The target is a polymerase beta nucleotidyltransferase domain-containing protein from Methanosarcinales.

Target sequence: MISKNDKLLILKYAKKYKLTRVILFGSSSERTDANDIDIGVIGLAPESFFDFCWELYRDLSKPLDVIDLSKDCLFNKLVKRDGVVLYG

Starting antibody Fv, with heavy and light chains each numbered sequentially: VH: QVHLVQSGSELKKPGASVKVSCKASGYIFTMHKMKWVRQAPGQGLEWMGWIKPSTGKPAYAQGFTGRFVFSLDTSVDTAFLEISSLKTEDTGIYYCATFLWRIDEDIGLYTFEGEVWGRGTLVTVSS VL: QSVLTQPPSASGTPGQSVNISCSGSSSNTDLNHVYWYQQLPGTAPKLLIYRNNMRQSGVPDRFSGSKSDTSASLAISGLRSEDEADYYCATWDNSLNEWLFGGGTKLTVL

Computed backbone of the complex, before any changes:
């Protein structure tokens, strides 16, 4: 699980960038003491990706990894199926 | 290998203008904001603002909203800082810098990788 | 106006440890994540520590960072003569939407 403040920050930027969905995965979806925050995103415009990543990376309590779930691969299918939906 | 190569030193008189260049190589120029940092002689670092290469839109720190203009030419992966109506107080070293992200194209993974700085351009303004 | 305060100087002898502090001007305002830079004489700044305590690739583990709500510290253990440099902290200021640098600390290794 992630902190309430981190969740609010993710929701803020998901709305700012008009995302379709944000999914939390990895150890951060299961544990509050995880070292990283791992999110998958759907609907992020390509030209906005680094701005989105940087603004969240700057503000979140933990280091951020972002996956573009629009890529069609097995890992991303499992994230969509099993991850924790935060937005959308 | 990532490089930011800045133009050479400039000696100017008050009232003149200067344009400093910062040529990027080794990363996707259009996807990373370019920031500018000033260091007056014997002083600390001042963030001047940044420019988004993807939109061409600058953002300036307070105190740099007048005579300072950021621009870029994406055809040659180059950012520019122009200072008009130079004052002796503008003397200093001007750095360009960028945060870098690694992209794993196969799975779409974005990971922070660090920060790169140019070597700086000395601008001297004297009568 | 937000200001990051650092001591103007610090010193130590080879093999000793030194801490360089960084604090915000408002005691009631939490600092955002702190970044530390080393500037060797005549060179550009180099990122040492990002997000309070994470070492940039290639930075020796004798450099470490820590942060509380209102202050941060850069610790250098096992001092070497090559550590003689200026050290800057930096943070993002949410109210100004600007990066702020501390005033810098000149480290002398005696």
């Amino acid at each position: 699980m992630i902190s309430k403040n981190d969740k609010l920050l993710i929701l803020k930027y998901a709305k700012k960038y008009k995302l379709t969905r944000v999914i939390l995965f990895g150890s951060s979806s299961e544990r509050t003491d995880a070292n990283d925050i791992d999110i998958g995103v759907i609907g992020l415009a390509p030209e906005s990706f680094f701005d989105f990543c940087w603004e969240l990376y700057r503000d979140l309590s933990k280091p951020l990894d972002v996956i573009d779930l629009s890529k069609d691969c097995l890992f991303n299918k499992l994230v969509k199926r099993d991850g924790v939906v935060l937005y959308g | 290998q990532v490089h930011l190569v800045q133009s050479g030193s400039e000696l100017k008189k008050p009232g003149a203008s200067v344009k400093v260049s910062c040529k990027a190589s080794g990363y996707i120029f259009t996807m990373h904001k370019m920031k500018w940092v000033r260091q007056a002689p014997g002083q600390g670092l001042e963030w001047m603002g940044w420019i988004k290469p993807s939109t061409g839109k600058p953002a300036y720190a307070q105190g740099f909203t007048g005579r300072f203009v950021f621009s870029l030419d994406t055809s040659v992966d180059t950012a520019f800082l122009e200072i008009s109506s130079l004052k002796t107080e503008d003397t200093g070293i001007y750095y360009c810098a960028t945060f870098l992200w690694r992209i794993d194209e196969d799975i779409g993974l974005y990971t922070f990788e660090g920060e790169v700085w140019g070597r700086g351009t000395l601008v001297t303004v004297s009568s | 106006q937000s200001v990051l305060t650092q001591p103007p100087s610090a010193s130590g002898t080879p093999g000793q440890s030194v801490n360089i502090s960084c604090s915000g001007s408002s005691s009631n305002t939490d600092l955002n994540h702190v970044y530390w830079y080393q500037q060797l004489p005549g060179t550009a700044p180099k990122l040492l520590i990002y997000r309070n305590n994470m070492r940039q690739s290639g930075v020796p583990d004798r450099f470490s960072g820590s942060k509380s709500d209102t202050s941060a510290s850069l610790a250098i253990s096992g001092l070497r003569s090559e550590d003689e440099a200026d050290y800057y902290c930096a943070t993002w200021d949410n109210s100004l939407n600007e990066w702020l640098f501390g005033g810098g600390t000149k480290l002398t290794v005696l």

All structures here, and the effect of every edit, come from computational prediction rather than measurement.

## Design 1: Heavy I107A, light H33P

Heavy I107 rests against target C73, while light H33 touches target L60 and S61 and hydrogen-bonds to the L60 backbone. True or false: alanine and proline here would boost predicted affinity over the starting design, our first incumbent.

Result: False; predicted affinity falls sharply. No reliable bound structure emerges. Alanine offers less nonpolar surface and proline cannot donate a hydrogen bond, so either could be responsible.

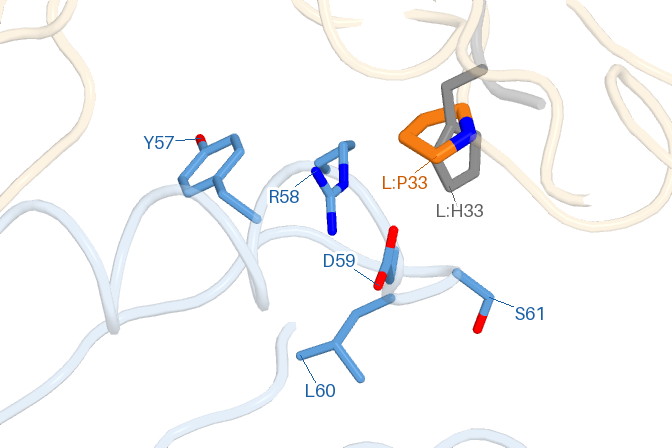
Light H33P beside target Y57 through S61, with the old side chain gray, the new one orange and target residues blue. In every panel, a dashed line is a polar contact in that particular model; the text counts only contacts that most of the models share.

## Design 2: Heavy F99Q and E105G, light N94Q

Heavy F99 lies against target W54; heavy E105 and light N94 only graze target K71 and D59, respectively. Would this variant be predicted to bind more weakly than the incumbent, or more strongly?

Result: More weakly, most likely. Its placement is uncertain, but putting a polar amide where a ring met W54 is a plausible cost.

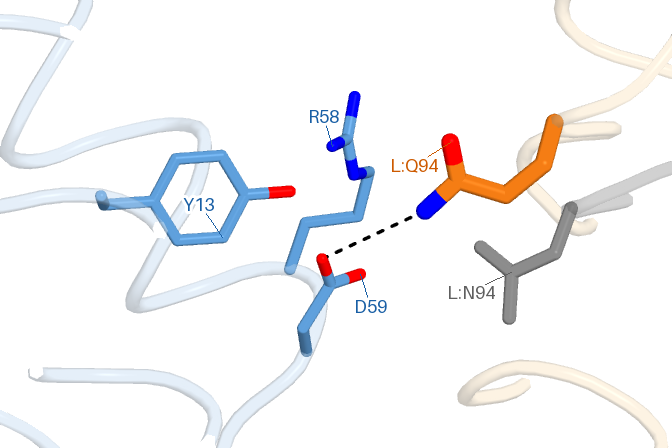
Light N94Q with target Y13, R58 and D59.

## Design 3: Light Y35A and W92H

Light Y35 brushes target W54 and Y57, and light W92 leans on target R58. If this variant were built, would it be expected to bind better than the incumbent?

Result: Probably not; it is predicted to fall far short. There is no dependable pose to inspect, though both edits remove aromatic bulk that may support the target's helix.

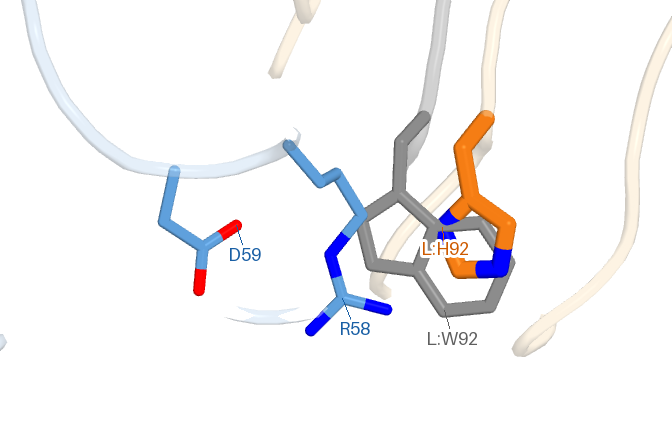
Light W92H near target R58 and D59.

## Design 4: Heavy I107S, light H33F

Heavy I107 contacts target C73, and light H33 meets target L60 and S61. True or false: with serine and phenylalanine here, the antibody is no longer expected to bind as well as the incumbent.

Result: True, predicted binding is much weaker, and the new contacts are unclear. Phenylalanine, like proline, lacks histidine's hydrogen-bond donor. However, both designs also remove heavy I107, so the causes cannot be separated.

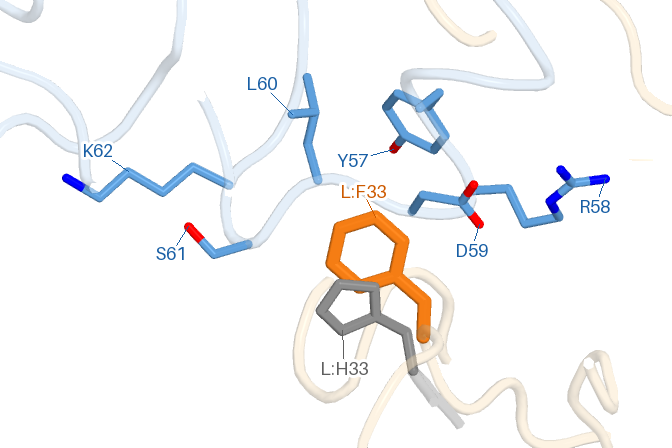
Light H33F, overlaid on the earlier design's pose, with target Y57 through K62.

## Design 5: Heavy T111K, light Y50H

Heavy T111, in CDR-H3, hardly reaches target D65, while the framework residue light Y50 sits against target Y57. Would these edits be likely to compromise the antibody's predicted hold?

Result: Unlikely; the hold is predicted to tighten, and this becomes the incumbent. Heavy K111 forms a salt bridge with D65, and light H50 adds a hydrogen bond to Y57 while staying against it. Either polar pairing could explain the gain.

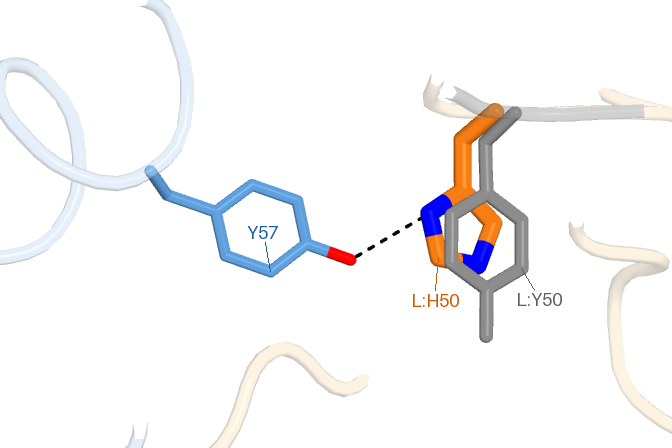
Light Y50H beside target Y57.

## Design 6: Heavy K33R and K52L, light H50D

Heavy K33 skims target D51 and E55, heavy K52 salt-bridges to D51, and light H50 hydrogen-bonds to target Y57. True or false: these edits would raise predicted affinity.

Result: True, computed affinity rises, and all three carry forward. Heavy R33 takes over the D51 salt bridge as heavy L52 all but loses contact, and light D50 preserves the Y57 interactions. Arginine's broad charged tip may engage D51 better, though no edit is isolated.

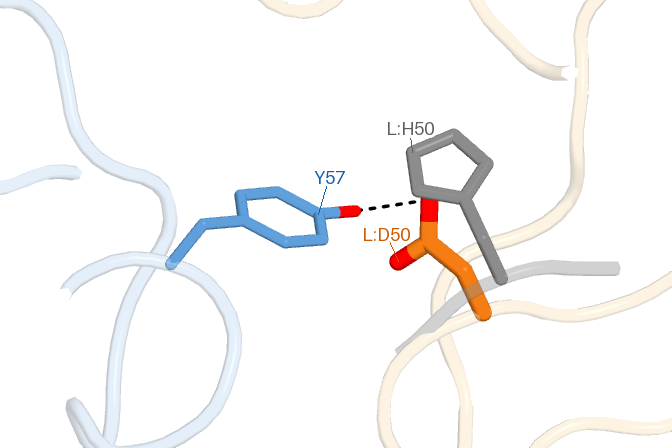
Light H50D beside target Y57.

## Design 7: Heavy M31A and W101L

Heavy M31, in CDR-H1, touches target F50; heavy W101, in CDR-H3, covers target F50, C53 and Y57. Would two smaller side chains make predicted binding weaker or stronger?

Result: Stronger, most likely, giving a new incumbent. Heavy L101 still meets F50, while heavy A31 scarcely does. Heavy R33 gains contact with F50 as heavy Y110 loses it, and heavy T55 and K111 settle against target E47 and D65. Less bulk may let neighboring residues seat more closely.

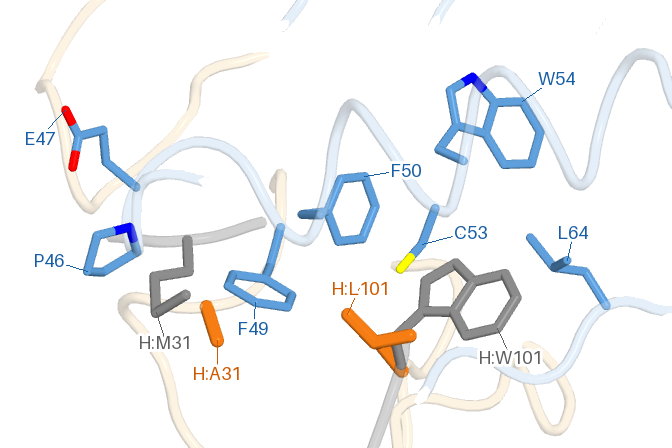
Heavy W101L and M31A among target P46, E47, F49, F50, C53, W54 and L64.

## Design 8: Heavy L101W and K111T, light D50Y

Heavy L101 touches target F50, heavy K111 lies along target D65, and light D50 hydrogen-bonds to target Y57. Would a variant built with these three starting residues restored be expected to outbind the incumbent?

Result: Probably not; predicted binding is far weaker. Heavy W101 again reaches target C53 and Y57, and heavy T111 hydrogen-bonds to D65, but light Y50 lacks the bond to Y57. Heavy F112 loses target F50, C53 and W54, suggesting that tryptophan crowds it out.

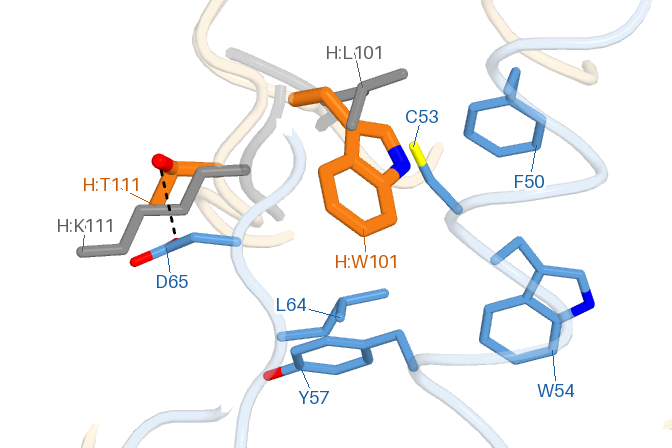
Heavy L101W and K111T with target F50, C53, W54, Y57, L64 and D65.

## Design 9: Heavy R33W, light Y35H

Heavy R33 touches target F50 and salt-bridges to D51; light Y35 lightly contacts target W54 and Y57. True or false: with these edits, predicted binding falls below the incumbent's.

Result: True, and by a wide margin. Heavy W33 keeps F50 but offers D51 only a neutral hydrogen bond. Light H35 just grazes Y57, and heavy T55 leaves target E47. Losing the charge pair at D51 may matter most, even though heavy K111 regains its bridge to target D65.

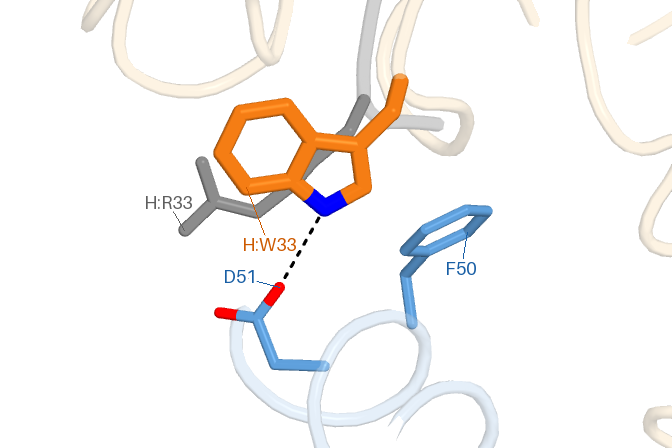
Heavy R33W next to target F50 and D51.

## Design 10: Heavy L109V, light D50H

Heavy L109 rests on target I67, and light D50 both nestles against and hydrogen-bonds to target Y57. Are these edits likely to loosen the antibody's modelled grip?

Result: Yes, the predicted grip weakens. Heavy V109 still touches I67, while light H50 keeps the hydrogen bond but not the packing. A poorer fit at Y57 may contribute, despite new bonds from light R51 to the backbone of target S61 and K62.

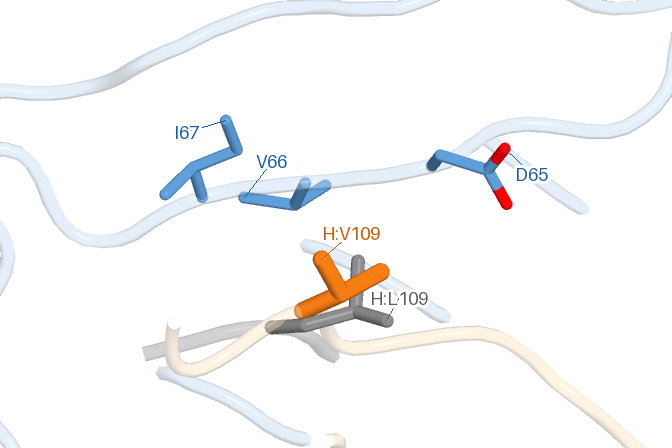
Heavy L109V alongside target D65, V66 and I67.

## Design 11: Heavy P53G and L109Y

Heavy P53, in CDR-H2, has no lasting target contact, and heavy L109 meets I67 on a target strand. True or false: glycine and tyrosine here would improve predicted affinity.

Result: True, modelled affinity improves, and this design takes over as incumbent. Heavy Y109 retains I67 while touching and hydrogen-bonding to target D65, and heavy K111 recovers its D65 salt bridge. Tyrosine's ring and hydroxyl seem suited to this partly greasy, partly acidic surface. Heavy G53 makes no steady contact but could help through loop flexibility.

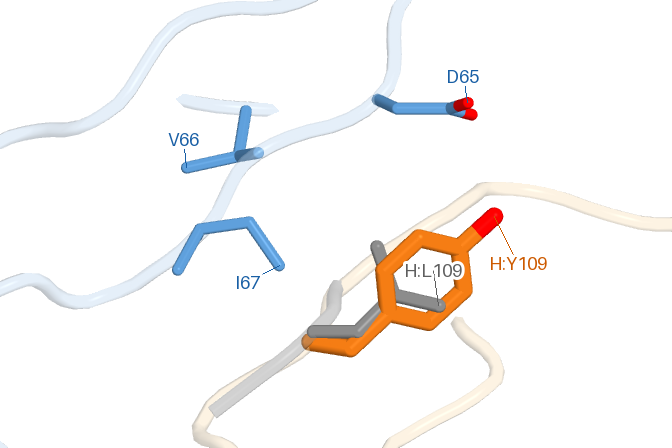
Heavy L109Y alongside target D65, V66 and I67.

## Design 12: Heavy Y109L and K111T

Heavy Y109 engages target D65 and I67, while heavy K111 salt-bridges to target D36 and D65. Assuming this variant were made, would it be predicted to beat the incumbent at binding?

Result: Probably not; it is expected to fall short. Heavy L109 touches D65 and I67 without the hydrogen bond. Heavy T111 hydrogen-bonds to D65 and the target L64 backbone, which apparently cannot make up for the lost hydroxyl and salt bridges.

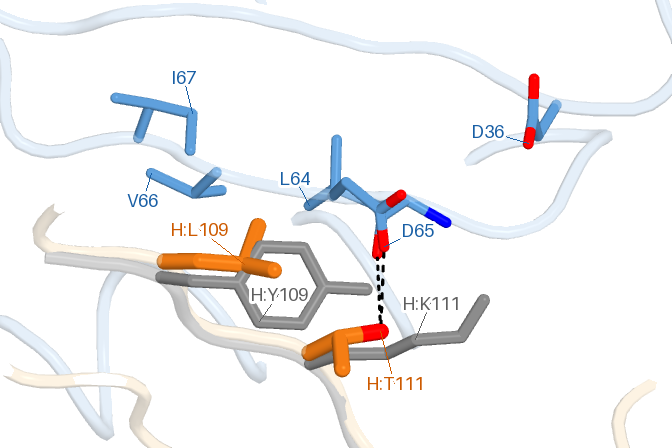
Heavy Y109L and K111T with target D36 and L64 through I67.

## Design 13: Heavy F112E, light R51Q

Heavy F112 sits among target F50, C53, W54 and Y57. Light R51 lies against target Y57 and K62 and bonds to the Y57 and L60 backbone. True or false: these edits leave predicted binding weaker than the incumbent's.

Result: True, modelled binding is far weaker, with no trustworthy pose. Placing glutamate's charge in a hydrophobic patch is the likelier culprit, although the light edit may contribute.

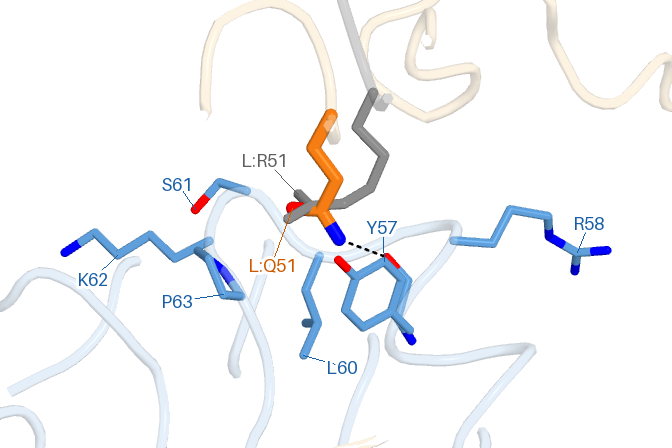
Light R51Q near target Y57, R58 and L60 through P63.

## Design 14: Light R51M and W99I

Light R51, in CDR-L2, hydrogen-bonds to the backbone of target Y57 and L60; light W99, in CDR-L3, touches target W54. Would these edits likely compromise the modelled hold?

Result: Unlikely; the predicted hold stays about the same, and the incumbent remains. Light M51 lies against target Y57, K62 and P63, while light I99 has no consistent contact. New packing, including light W92 on W54, may offset the losses.

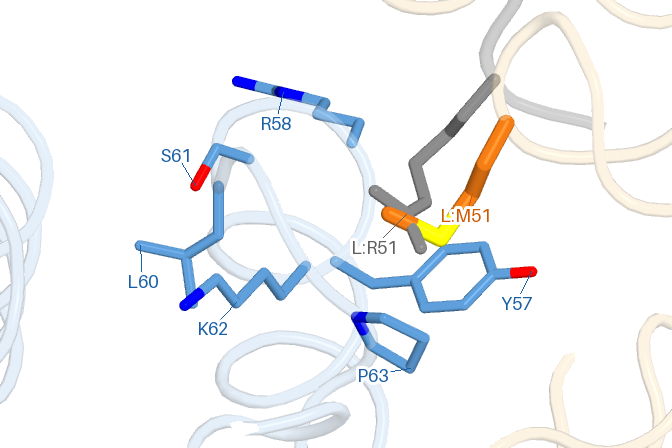
Light R51M near target Y57, R58 and L60 through P63.

## Design 15: Heavy Y109K and F112K

Heavy Y109 contacts target D65 and I67, and heavy F112 spans target F50, C53, W54 and Y57. True or false: lysine at both positions would boost predicted affinity.

Result: False; computed affinity drops. Heavy K109 keeps its packing and salt-bridges to D65, but heavy K111 loses its own bridge there. Heavy K112 retains only Y57. As with glutamate, a charged side chain seems a poor match for this nonpolar patch.

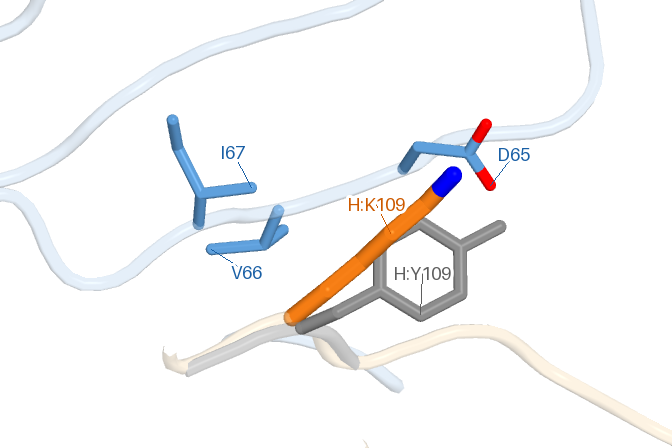
Heavy Y109K alongside target D65, V66 and I67.

## Design 16: Heavy G108V, light D50N

Heavy G108 pairs backbone to backbone with target D68, and light D50 hydrogen-bonds to target Y57. Would this variant's predicted binding be weaker or stronger than the incumbent's?

Result: Weaker, most likely. Both bonds survive, and heavy V108 adds contact with target D68 and K71. Small gains elsewhere come with the loss of heavy K111's bridge to target D65 and light H33's contact with target D59. These mixed changes do not clearly explain the decline.

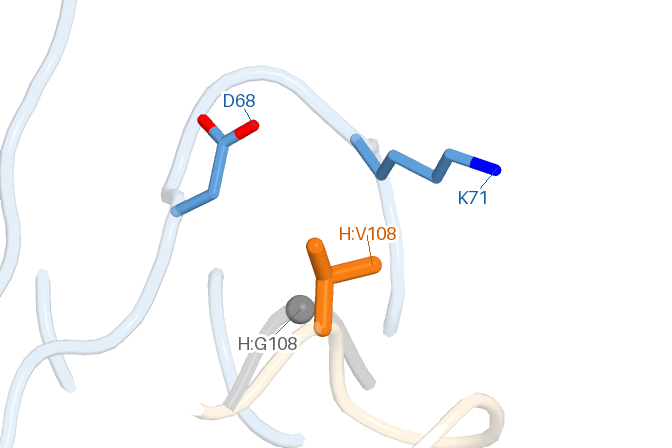
Heavy G108V with target D68 and K71.

## What this target wants

Design 11 is the overall best, with far better predicted binding than the start. It carries heavy M31A, K33R, K52L, P53G, W101L, L109Y and T111K, plus light Y50D.

Final sequence: VH: QVHLVQSGSELKKPGASVKVSCKASGYIFTAHRMKWVRQAPGQGLEWMGWILGSTGKPAYAQGFTGRFVFSLDTSVDTAFLEISSLKTEDTGIYYCATFLLRIDEDIGYYKFEGEVWGRGTLVTVSS VL: QSVLTQPPSASGTPGQSVNISCSGSSSNTDLNHVYWYQQLPGTAPKLLIDRNNMRQSGVPDRFSGSKSDTSASLAISGLRSEDEADYYCATWDNSLNEWLFGGGTKLTVL

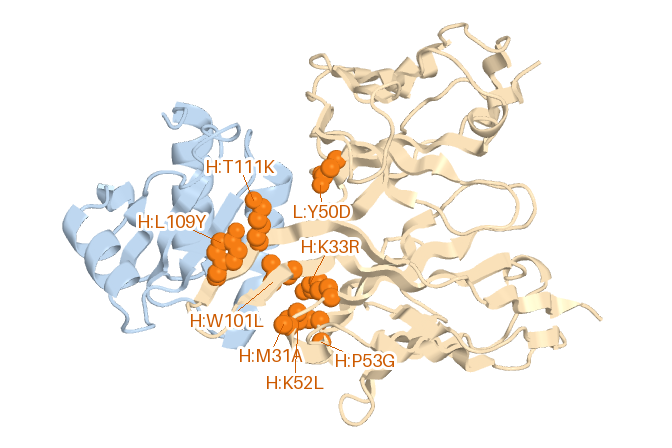
The final complex, with the target pale blue, the antibody pale orange and side chains that differ from the start as orange spheres.

The predictions favor nonpolar cover for the target's helical patch of F50, C53, W54 and Y57, with phenylalanines at heavy 99 and 112 and a modest leucine at heavy 101. Along the target strand, they favor backbone pairing of heavy G108 and Y110 with target D68 and V66.

Around that core, they favor complementary polar groups: heavy R33 for target D51, heavy K111 for target D36 and D65, heavy Y109 for D65, and light D50 for target Y57. Light 51 appears to tolerate methionine as well as arginine.

Because the edits always come in groups, single-position lessons remain inferences. Still, the predictions argue against charge at heavy 112, tryptophan at heavy 101, and losing the positive charges at heavy 33 and 111. They also favor leaving heavy I107 and light H33, Y35 and W92 alone.